# Fitting a nanobody to a helical surface of an ArsR family regulator

The site on this ArsR family transcriptional regulator mixes nonpolar side chains with acidic and basic ones. The chemical problem is to cover the greasy surface without stripping water from charged groups and leaving them unpaired. Every structure and binding effect described here is a computational prediction, not a measurement.

Target sequence: MRPLTHPSIEDITVEGILHALSDPVRAAIYARLTCADRANTCSAFLQMQDRAIPKSTLSQHFRALREAGLIRSERRGVEMLNTSRFEEIEQRFPGLLPAILKAHTAQSAGKPPTATRKAPAAKAG

Starting nanobody: QVQLVESGGGSVQAGGSLRLSCAASGKTSSIKFMGWFRQAPGKEREGVAALLVASGFTYYADSVKGRFTVSLDNAKNTVYLQMNSLKPEDTALYYCAATEKYSFAWLATESYDYWGQGTQVTVSA

Folding the sequences together gives this model.
């Protein structure tokens, strides 16, 4: 089994972080992993969101986060456990991730439901 | 279990300064955020300032930005709120709060698990 590759903290770049978090799905994944009180699997994330995302697309998002250094992934049996590297990055780039995550949270929380919109999780595709 | 005890409240004339202290005890190593809140009579409790323990990064409500400074003394497990250029509208009961979770809604009361008893600040015109 091939070992997972994670950049060292010294090799993580601001540009890599910004690029990885420029995708709204990756930003949401990272925000949820950072705010959760436990490690999450790709399967657990799929169950927690409003929209269906293909497993292959979700795996690509987790890989992009891992390669940018935002998460650490560890194989446990048949599952992959992911944890946020928030505190490591915070030590190196103080305030960077808090600003992004606060803005992302505010943007998502402030979105009003439309008059015709139902909770899209049941039909999201 | 974390216990928080505020001190340093009092009466001061407008334009004056006060420094509040919040001593944390118990299992303080798990604290992620510490914050200050205030409640004026007949008003809802509102967030004033917050500090991320991992880096010392700080966040302020717009109404106090530039006048108040939050800081942490890790050796004493004590967070401070330096309040300068005080105004009568700063009159309130000030509470210290702490949490063991990341939420990045830093000034929201529901983000915090532990609360102090409060210390009164009164600013005369």
């Amino acid at each position: 089994m091939r070992p997972l590759t994670h950049p060292s903290i010294e090799d993580i770049t601001v540009e890599g972080i910004l690029h990885a978090l420029s995708d709204p799905v990756r930003a949401a994944i990272y925000a949820r992993l950072t705010c959760a009180d436990r490690a999450n699997t790709c399967s657990a994330f799929l169950q927690m969101q409003d929209r269906a995302i293909p497993k292959s697309t979700l795996s690509q998002h987790f890989r992009a986060l891992r390669e940018a250094g935002l998460i650490r992934s560890e194989r446990r049996g048949v599952e992959m456990l992911n944890t946020s590297r928030f505190e490591e990055i915070e030590q190196r780039f103080p305030g960077l991730l808090p600003a992004i995550l606060k803005a992302h949270t505010a943007q998502s929380a402030g979105k009003p439901p439309t008059a015709t919109r139902k909770a899209p999780a049941a039909k999201a595709g | 279990q974390v216990q928080l005890v505020e001190s340093g409240g009092g009466s001061v004339q407008a334009g004056g300064s006060l420094r509040l202290s919040c001593a944390a005890s118990g299992k303080t190593s798990s604290i992620k955020f510490m914050g200050w809140f205030r409640q004026a009579p007949g008003k809802e409790r509102e967030g004033v300032a917050a500090l991320l323990v991992a880096s010392g990064f700080t966040y302020y409500a717009d109404s106090v930005k530039g006048r108040f400074t939050v800081s942490l003394d890790n050796a004493k497990n004590t967070v401070y709120l330096q309040m300068n250029s005080l105004k009568p509208e700063d009159t309130a009961l000030y509470y210290c709060a702490a949490t063991e979770k990341y939420s990045f809604a830093w000034l929201a009361t529901e983000s915090y698990d532990y609360w102090g008893q409060g210390t009164q600040v009164t600013v005369s015109a």

Numbering is sequential along each chain, with no antibody scheme applied. Each variant is made from, and compared with, the best design so far, called the parent sequence.

## CDR3 near target Pro98

The first variant combines K101R and W106F in CDR3. Binder Lys101 has no stable contact, while Trp106 rests on target Pro98. The prediction flags a possible affinity gain, and both replacements enter the parent sequence. Arg101 also lacks a steady partner, and Phe106 still covers target Pro98. Aromatic faces suit proline rings, and the smaller ring may fit more easily, but neither replacement can be credited alone.

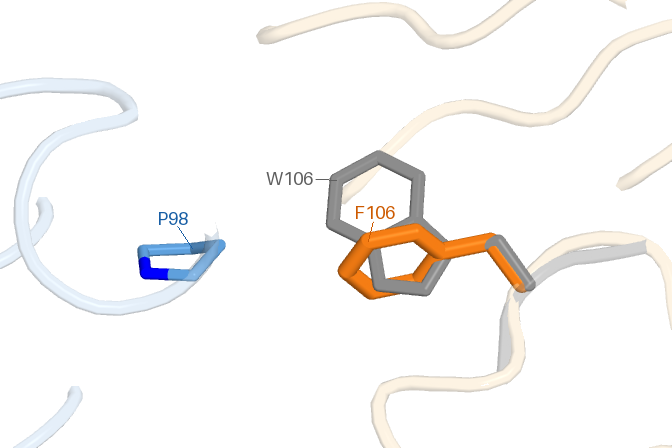
W106F beside target Pro98, with the old binder laid onto the new pose, the old side chain gray, the new one orange and the target blue. Only one of the repeated predictions is pictured each time, with dashes for its possible hydrogen bonds; a bond that most other predictions lack is treated as absent in the text.

Next is A105D, at an alanine with no lasting target contact. Against the target, it makes for an essentially unchanged binder in the model and is not kept. The pose shifts, but Asp105 finds no partner, so its charge probably stays in water.

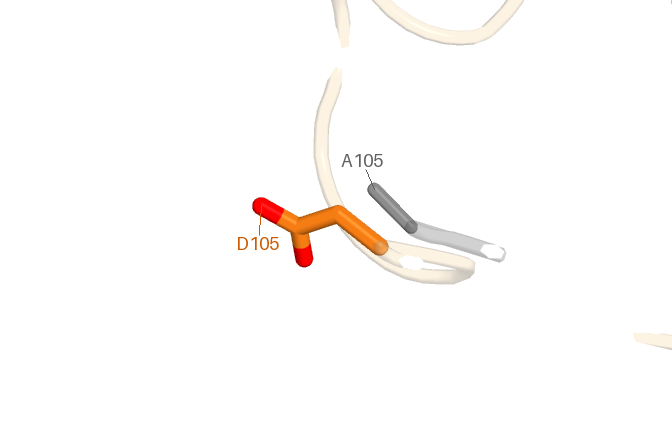
A105D, with no target residue close enough to draw.

## CDR2 and the surface around target Glu90

A54V replaces a CDR2 alanine that only grazes target Glu87, Glu90 and Gln91. Following this replacement, the nanobody is expected to bind more tightly, and Val54 is carried forward. In an adjusted pose, it packs against those same residues. Glutamate and glutamine have nonpolar stems behind their polar tips, and valine's extra methyl groups plausibly fill the space beside them.

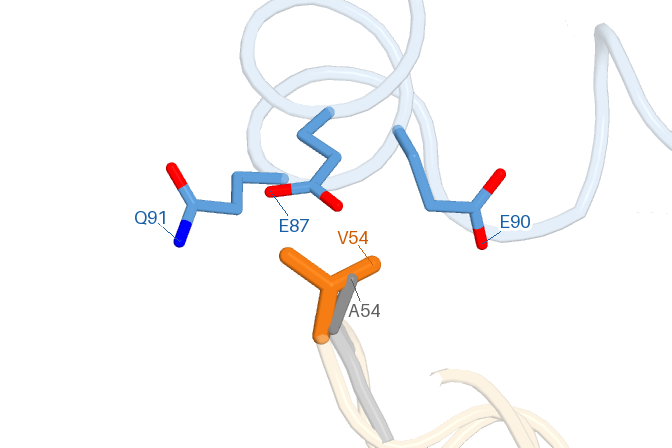
A54V with target Glu87, Glu90 and Gln91, the old binder laid onto the new pose.

Y59H comes with F106V. In the parent sequence, Tyr59 brushes target Gly95 and Pro98, and Phe106 lies on that proline. The predicted result: a much worse binder, so neither is kept. His59 reaches target Lys102, Val106 loses the proline, and binder Phe57 slides from target Pro94 to Pro98. Shrinking both aromatics may remove support that holds the pose in place.

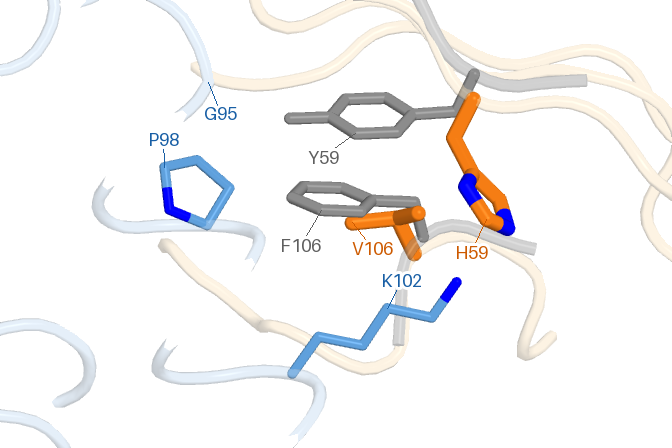
Y59H and F106V with target Gly95, Pro98 and Lys102.

L52R and T109S change a leucine seated against target Phe86 and Glu90 and a threonine that skims target Ala119. This pair is flagged for a possible large affinity loss and is dropped. No reliable pose emerges. Arginine might look attractive near a glutamate, but its long, charged side chain probably fits poorly against the phenyl ring. A contribution from T109S cannot be excluded.

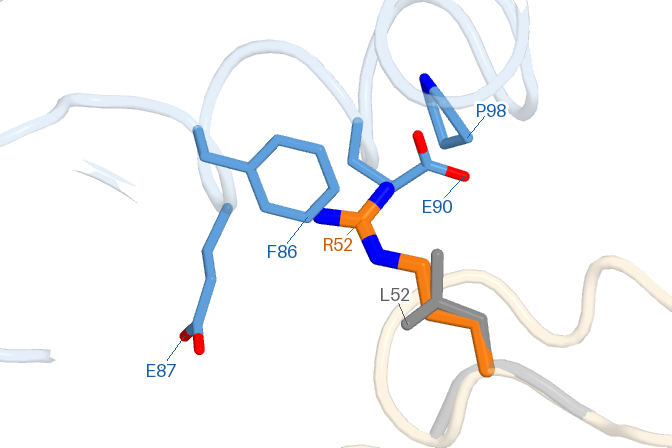
L52R laid onto the earlier pose, with target Phe86, Glu87, Glu90 and Pro98.

## The surface around target Phe86 and Glu87

The next variant carries K32R and F104Y. Lys32 in CDR1 forms a salt bridge with target Glu87, and Phe104 in CDR3 nestles among target Thr34, Cys35, Phe86, Pro98, Leu101 and Lys102. Together the replacements make for a far worse predicted binder and are discarded. The model cannot place this variant with confidence. Both changes look conservative, but tyrosine may push a hydroxyl into a largely nonpolar pocket, and arginine may alter the salt bridge's geometry.

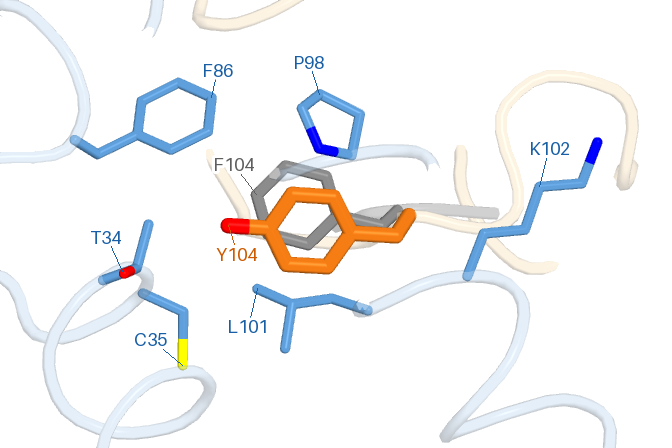
F104Y with target Thr34, Cys35, Phe86, Pro98, Leu101 and Lys102.

V54I is paired with Y102F. Binder Val54 contacts target Glu87, Glu90 and Gln91, while binder Tyr102 lies against target Thr34, Phe86 and Glu87 and hydrogen bonds to that glutamate. With these replacements, the nanobody is expected to bind less tightly, so the parent sequence stands. The pose shifts, Phe102 keeps the ring contacts without the hydrogen bond, and Ile54 loses target Glu87. Either loosened hold on the glutamate could be responsible.

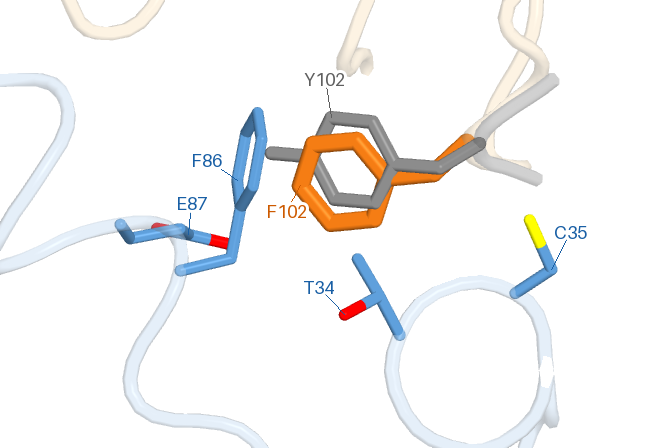
Y102F with target Thr34, Cys35, Phe86 and Glu87.

Y102D and T109A replace the same tyrosine and the threonine that lightly touches target Ala119. The computed verdict: a much worse binder, not retained. There is no dependable pose to inspect. Aspartate removes the ring and would put a negative charge near target Glu87, which makes it the likelier cause.

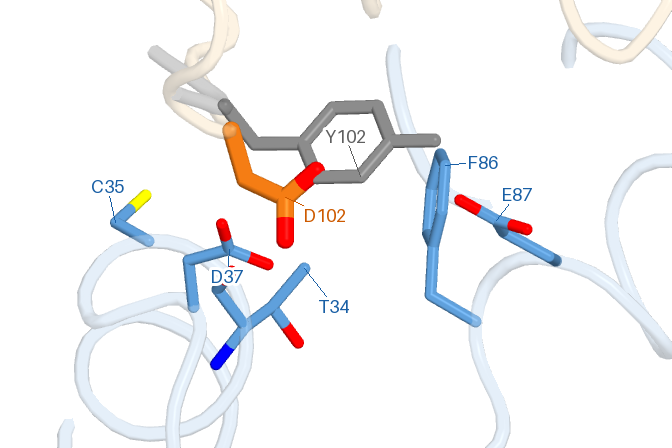
Y102D laid onto the earlier pose, with target Thr34, Cys35, Asp37, Phe86 and Glu87.

Y102S alone puts a small alcohol in place of the phenol that meets target Thr34, Phe86 and Glu87. The prediction flags a large possible loss of affinity, and Tyr102 stays. The complex is again uncertain, but here the effect belongs to one position. Serine presumably can neither cover the same surface nor carry its hydroxyl far enough to reach the glutamate.

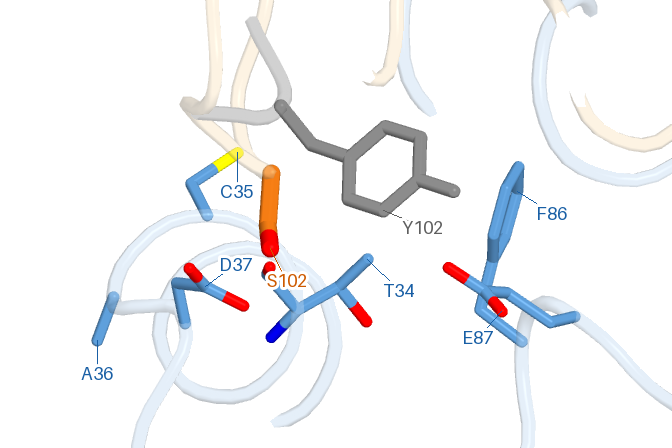
Y102S laid onto the earlier pose, with target residues including Thr34, Phe86 and Glu87.

F104N, also alone, replaces the ring held between target Cys35, Phe86, Leu101 and their neighbours. Against the target, it makes for a far worse binder by prediction and is set aside. No trustworthy pose results. A small polar amide would probably leave the pocket underfilled while giving up its hydrogen bonds to water.

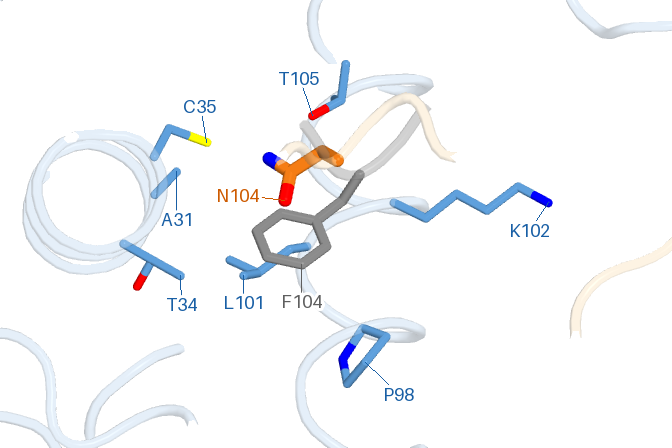
F104N with target residues including Ala31, Cys35, Pro98 and Leu101.

## The stretch from target Pro94 to Lys102

F106I exchanges the ring on target Pro98 for a branched aliphatic side chain. Following F106I, the nanobody is expected to bind about as tightly as the parent sequence, which keeps Phe106. The pose moves, and Ile106 has no persistent target contact. This suggests that the proline contact is dispensable, and that its loss alone does not explain the earlier Y59H and F106V result.

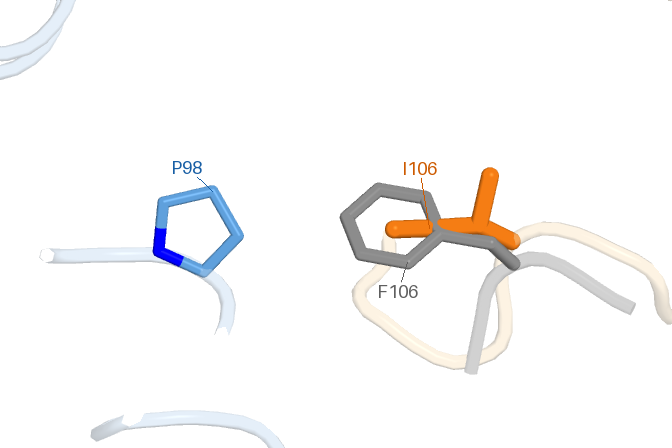
F106I with target Pro98.

V54A and F106W restore the starting residues where the binder meets target Glu87, Glu90 and Gln91 on one side and Pro98 on the other. The modelled outcome: a much worse binder, so Val54 and Phe106 remain. The variant has no well-defined pose. It differs from the starting nanobody only by K101R, so that arginine alone appears unable to sustain the earlier gains.

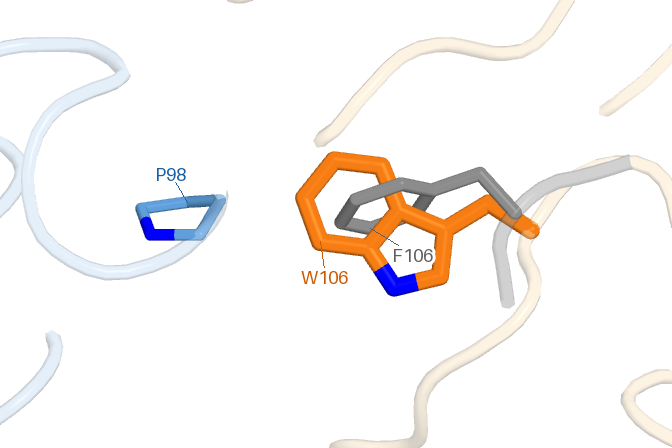
F106W laid onto the earlier pose, with target Pro98.

F57Y and T99A alter a CDR2 ring lying over target Pro94 and Gly95 and a CDR3 threonine without a stable contact. The flag here is a possible affinity gain, and both join the parent sequence. Tyr57 covers the same loop, Ala99 stays off the target, and the shifted pose takes binder Phe104 away from target Lys102. These contacts do not explain the predicted improvement.

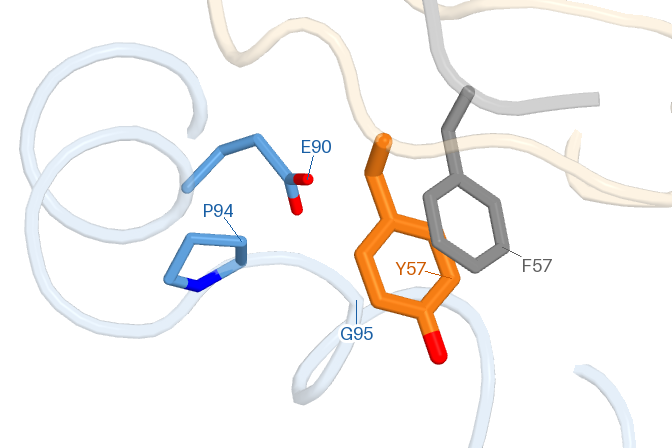
F57Y with target Glu90, Pro94 and Gly95.

E100V now accompanies a repeat of A105D. Neither Glu100 nor Ala105 of the binder touches the target consistently. The pair makes for a better predicted binder, and both are kept. In the new pose, Asp105 packs against target Lys102 and forms a salt bridge with it, binder Phe104 regains that lysine, and Val100 grazes target Asp37.

Since A105D alone is neutral in an earlier parent sequence, any benefit from it seems to depend on context. Removing binder Glu100 may ease repulsion from target Asp37 and let the loop settle where the salt bridge can form, though the intervening replacements could also matter.

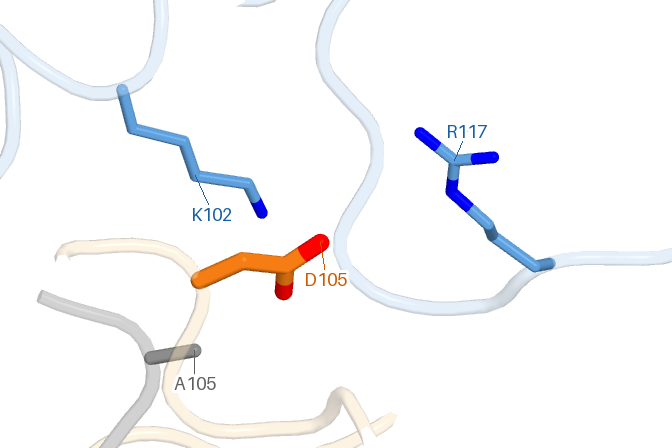
A105D with target Lys102 and Arg117.

## The face spanning target Thr34, Asp37 and Glu87

Y102L and F104L put leucines at both aromatic positions. Tyr102 still meets target Thr34, Phe86 and Glu87, and the pocket around Phe104 now includes target Ala31. After these replacements, the nanobody is predicted to bind less tightly, and neither is adopted.

Leu102 retains target Phe86 but loses the hydrogen bond to Glu87, while Leu104 reaches only target Ala31, Cys35 and Leu101. The shifted binder engages target Arg38 through Arg101 packing and backbone hydrogen bonds involving Leu102, Glu110 and Ser111. Meanwhile, Val54 leaves target Glu87 and Asp105 stops packing against target Lys102. The new contacts apparently do not repay those lost.

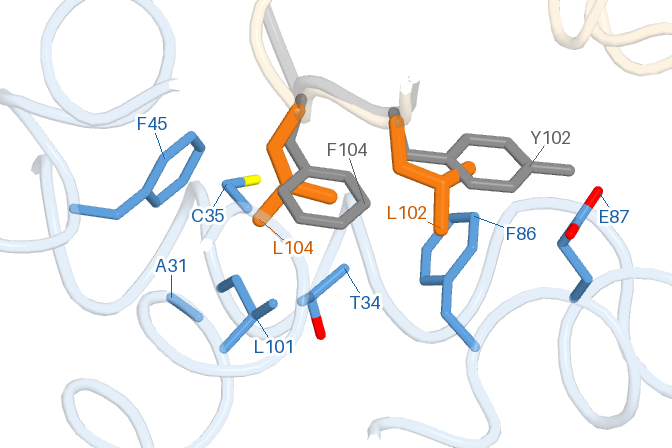
Y102L and F104L with target residues including Ala31, Cys35, Phe86 and Leu101, the old binder laid onto the new pose.

V54F and Y59I change the valine against target Glu87, Glu90 and Gln91 and the tyrosine skimming target Gly95 and Pro98. The prediction: a far worse binder, leaving the parent sequence as it is. Phe54 loses target Glu90, Ile59 has no steady partner, and binder Tyr102 comes off target Thr34. A bulky ring at position 54 may lever the binder out of place. However, both variants that replace Tyr59 fare very badly, so it may matter more than its light contacts suggest.

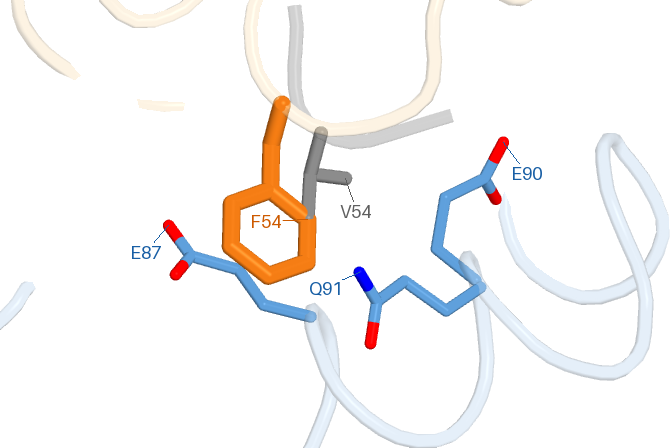
V54F with target Glu87, Glu90 and Gln91.

Y102F returns with F104V, changing the tyrosine bonded to target Glu87 and the phenylalanine in the pocket. The model flags a possible large drop in affinity, and the variant is not kept. Phe102 holds target Thr34 and Phe86 but loses Glu87, Val104 touches only target Leu101, and Asp105 no longer packs against target Lys102. Valine is probably too short for the pocket, compounding the missing hydrogen bond.

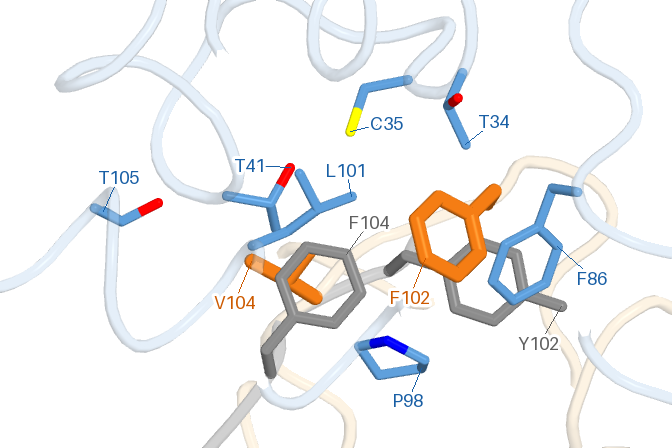
Y102F and F104V with target residues including Thr34, Phe86, Pro98 and Leu101.

V100T replaces the valine at the edge of target Asp37 with a polar residue of similar shape. Against the target, it makes for a roughly unchanged binder in the prediction, and Val100 stays. Thr100 has no lasting contact. Any earlier benefit from E100V therefore more likely reflects removing the glutamate than adding a nonpolar contact.

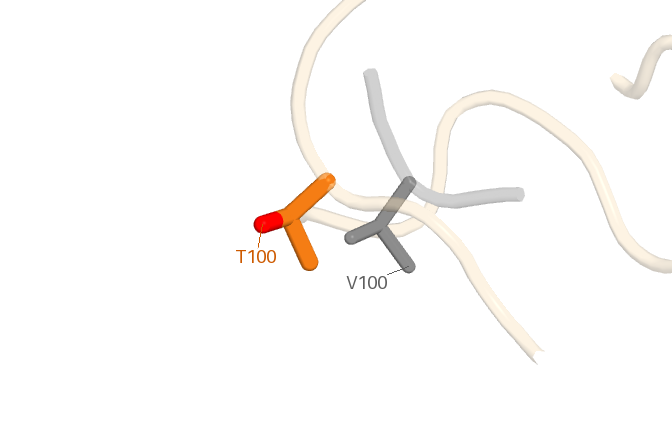
V100T, with no target residue close enough to draw.

## The whole interface

The best design carries A54V, F57Y, T99A, E100V, K101R, A105D and W106F. It is predicted to bind far better than the starting nanobody, and its interface is modelled with confidence.

Final sequence: QVQLVESGGGSVQAGGSLRLSCAASGKTSSIKFMGWFRQAPGKEREGVAALLVVSGYTYYADSVKGRFTVSLDNAKNTVYLQMNSLKPEDTALYYCAAAVRYSFDFLATESYDYWGQGTQVTVSA

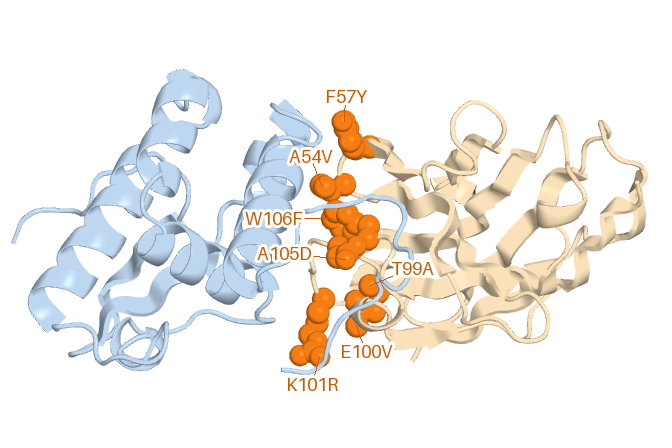
The final complex, with the target pale blue, the binder pale orange and side chains that differ from the start as orange spheres.

The predictions favor an aromatic core in CDR3. Binder Phe104 fills the largely nonpolar pocket, while Tyr102 supplies both a ring against target Phe86 and a hydrogen bond to target Glu87. Every variant that changes either fares worse, and single replacements show that a small polar residue at either position is very costly.

Around that core, the favored binder has compact nonpolar side chains at Leu52 and Val54 and an aromatic ring at position 57 over target Pro94 and Gly95. It also gives the target's charges partners: binder Lys32 for target Glu87, binder Ser55 for target Glu90 and, where the pose allows, binder Asp105 for target Lys102. The edges are more tolerant, accepting phenylalanine or isoleucine at binder position 106 and valine or threonine at 100.

On the weaker evidence of paired replacements, the predictions argue against a charge at binder position 52, anything bulkier than valine at 54, removal of Tyr59, or an added hydroxyl on Phe104.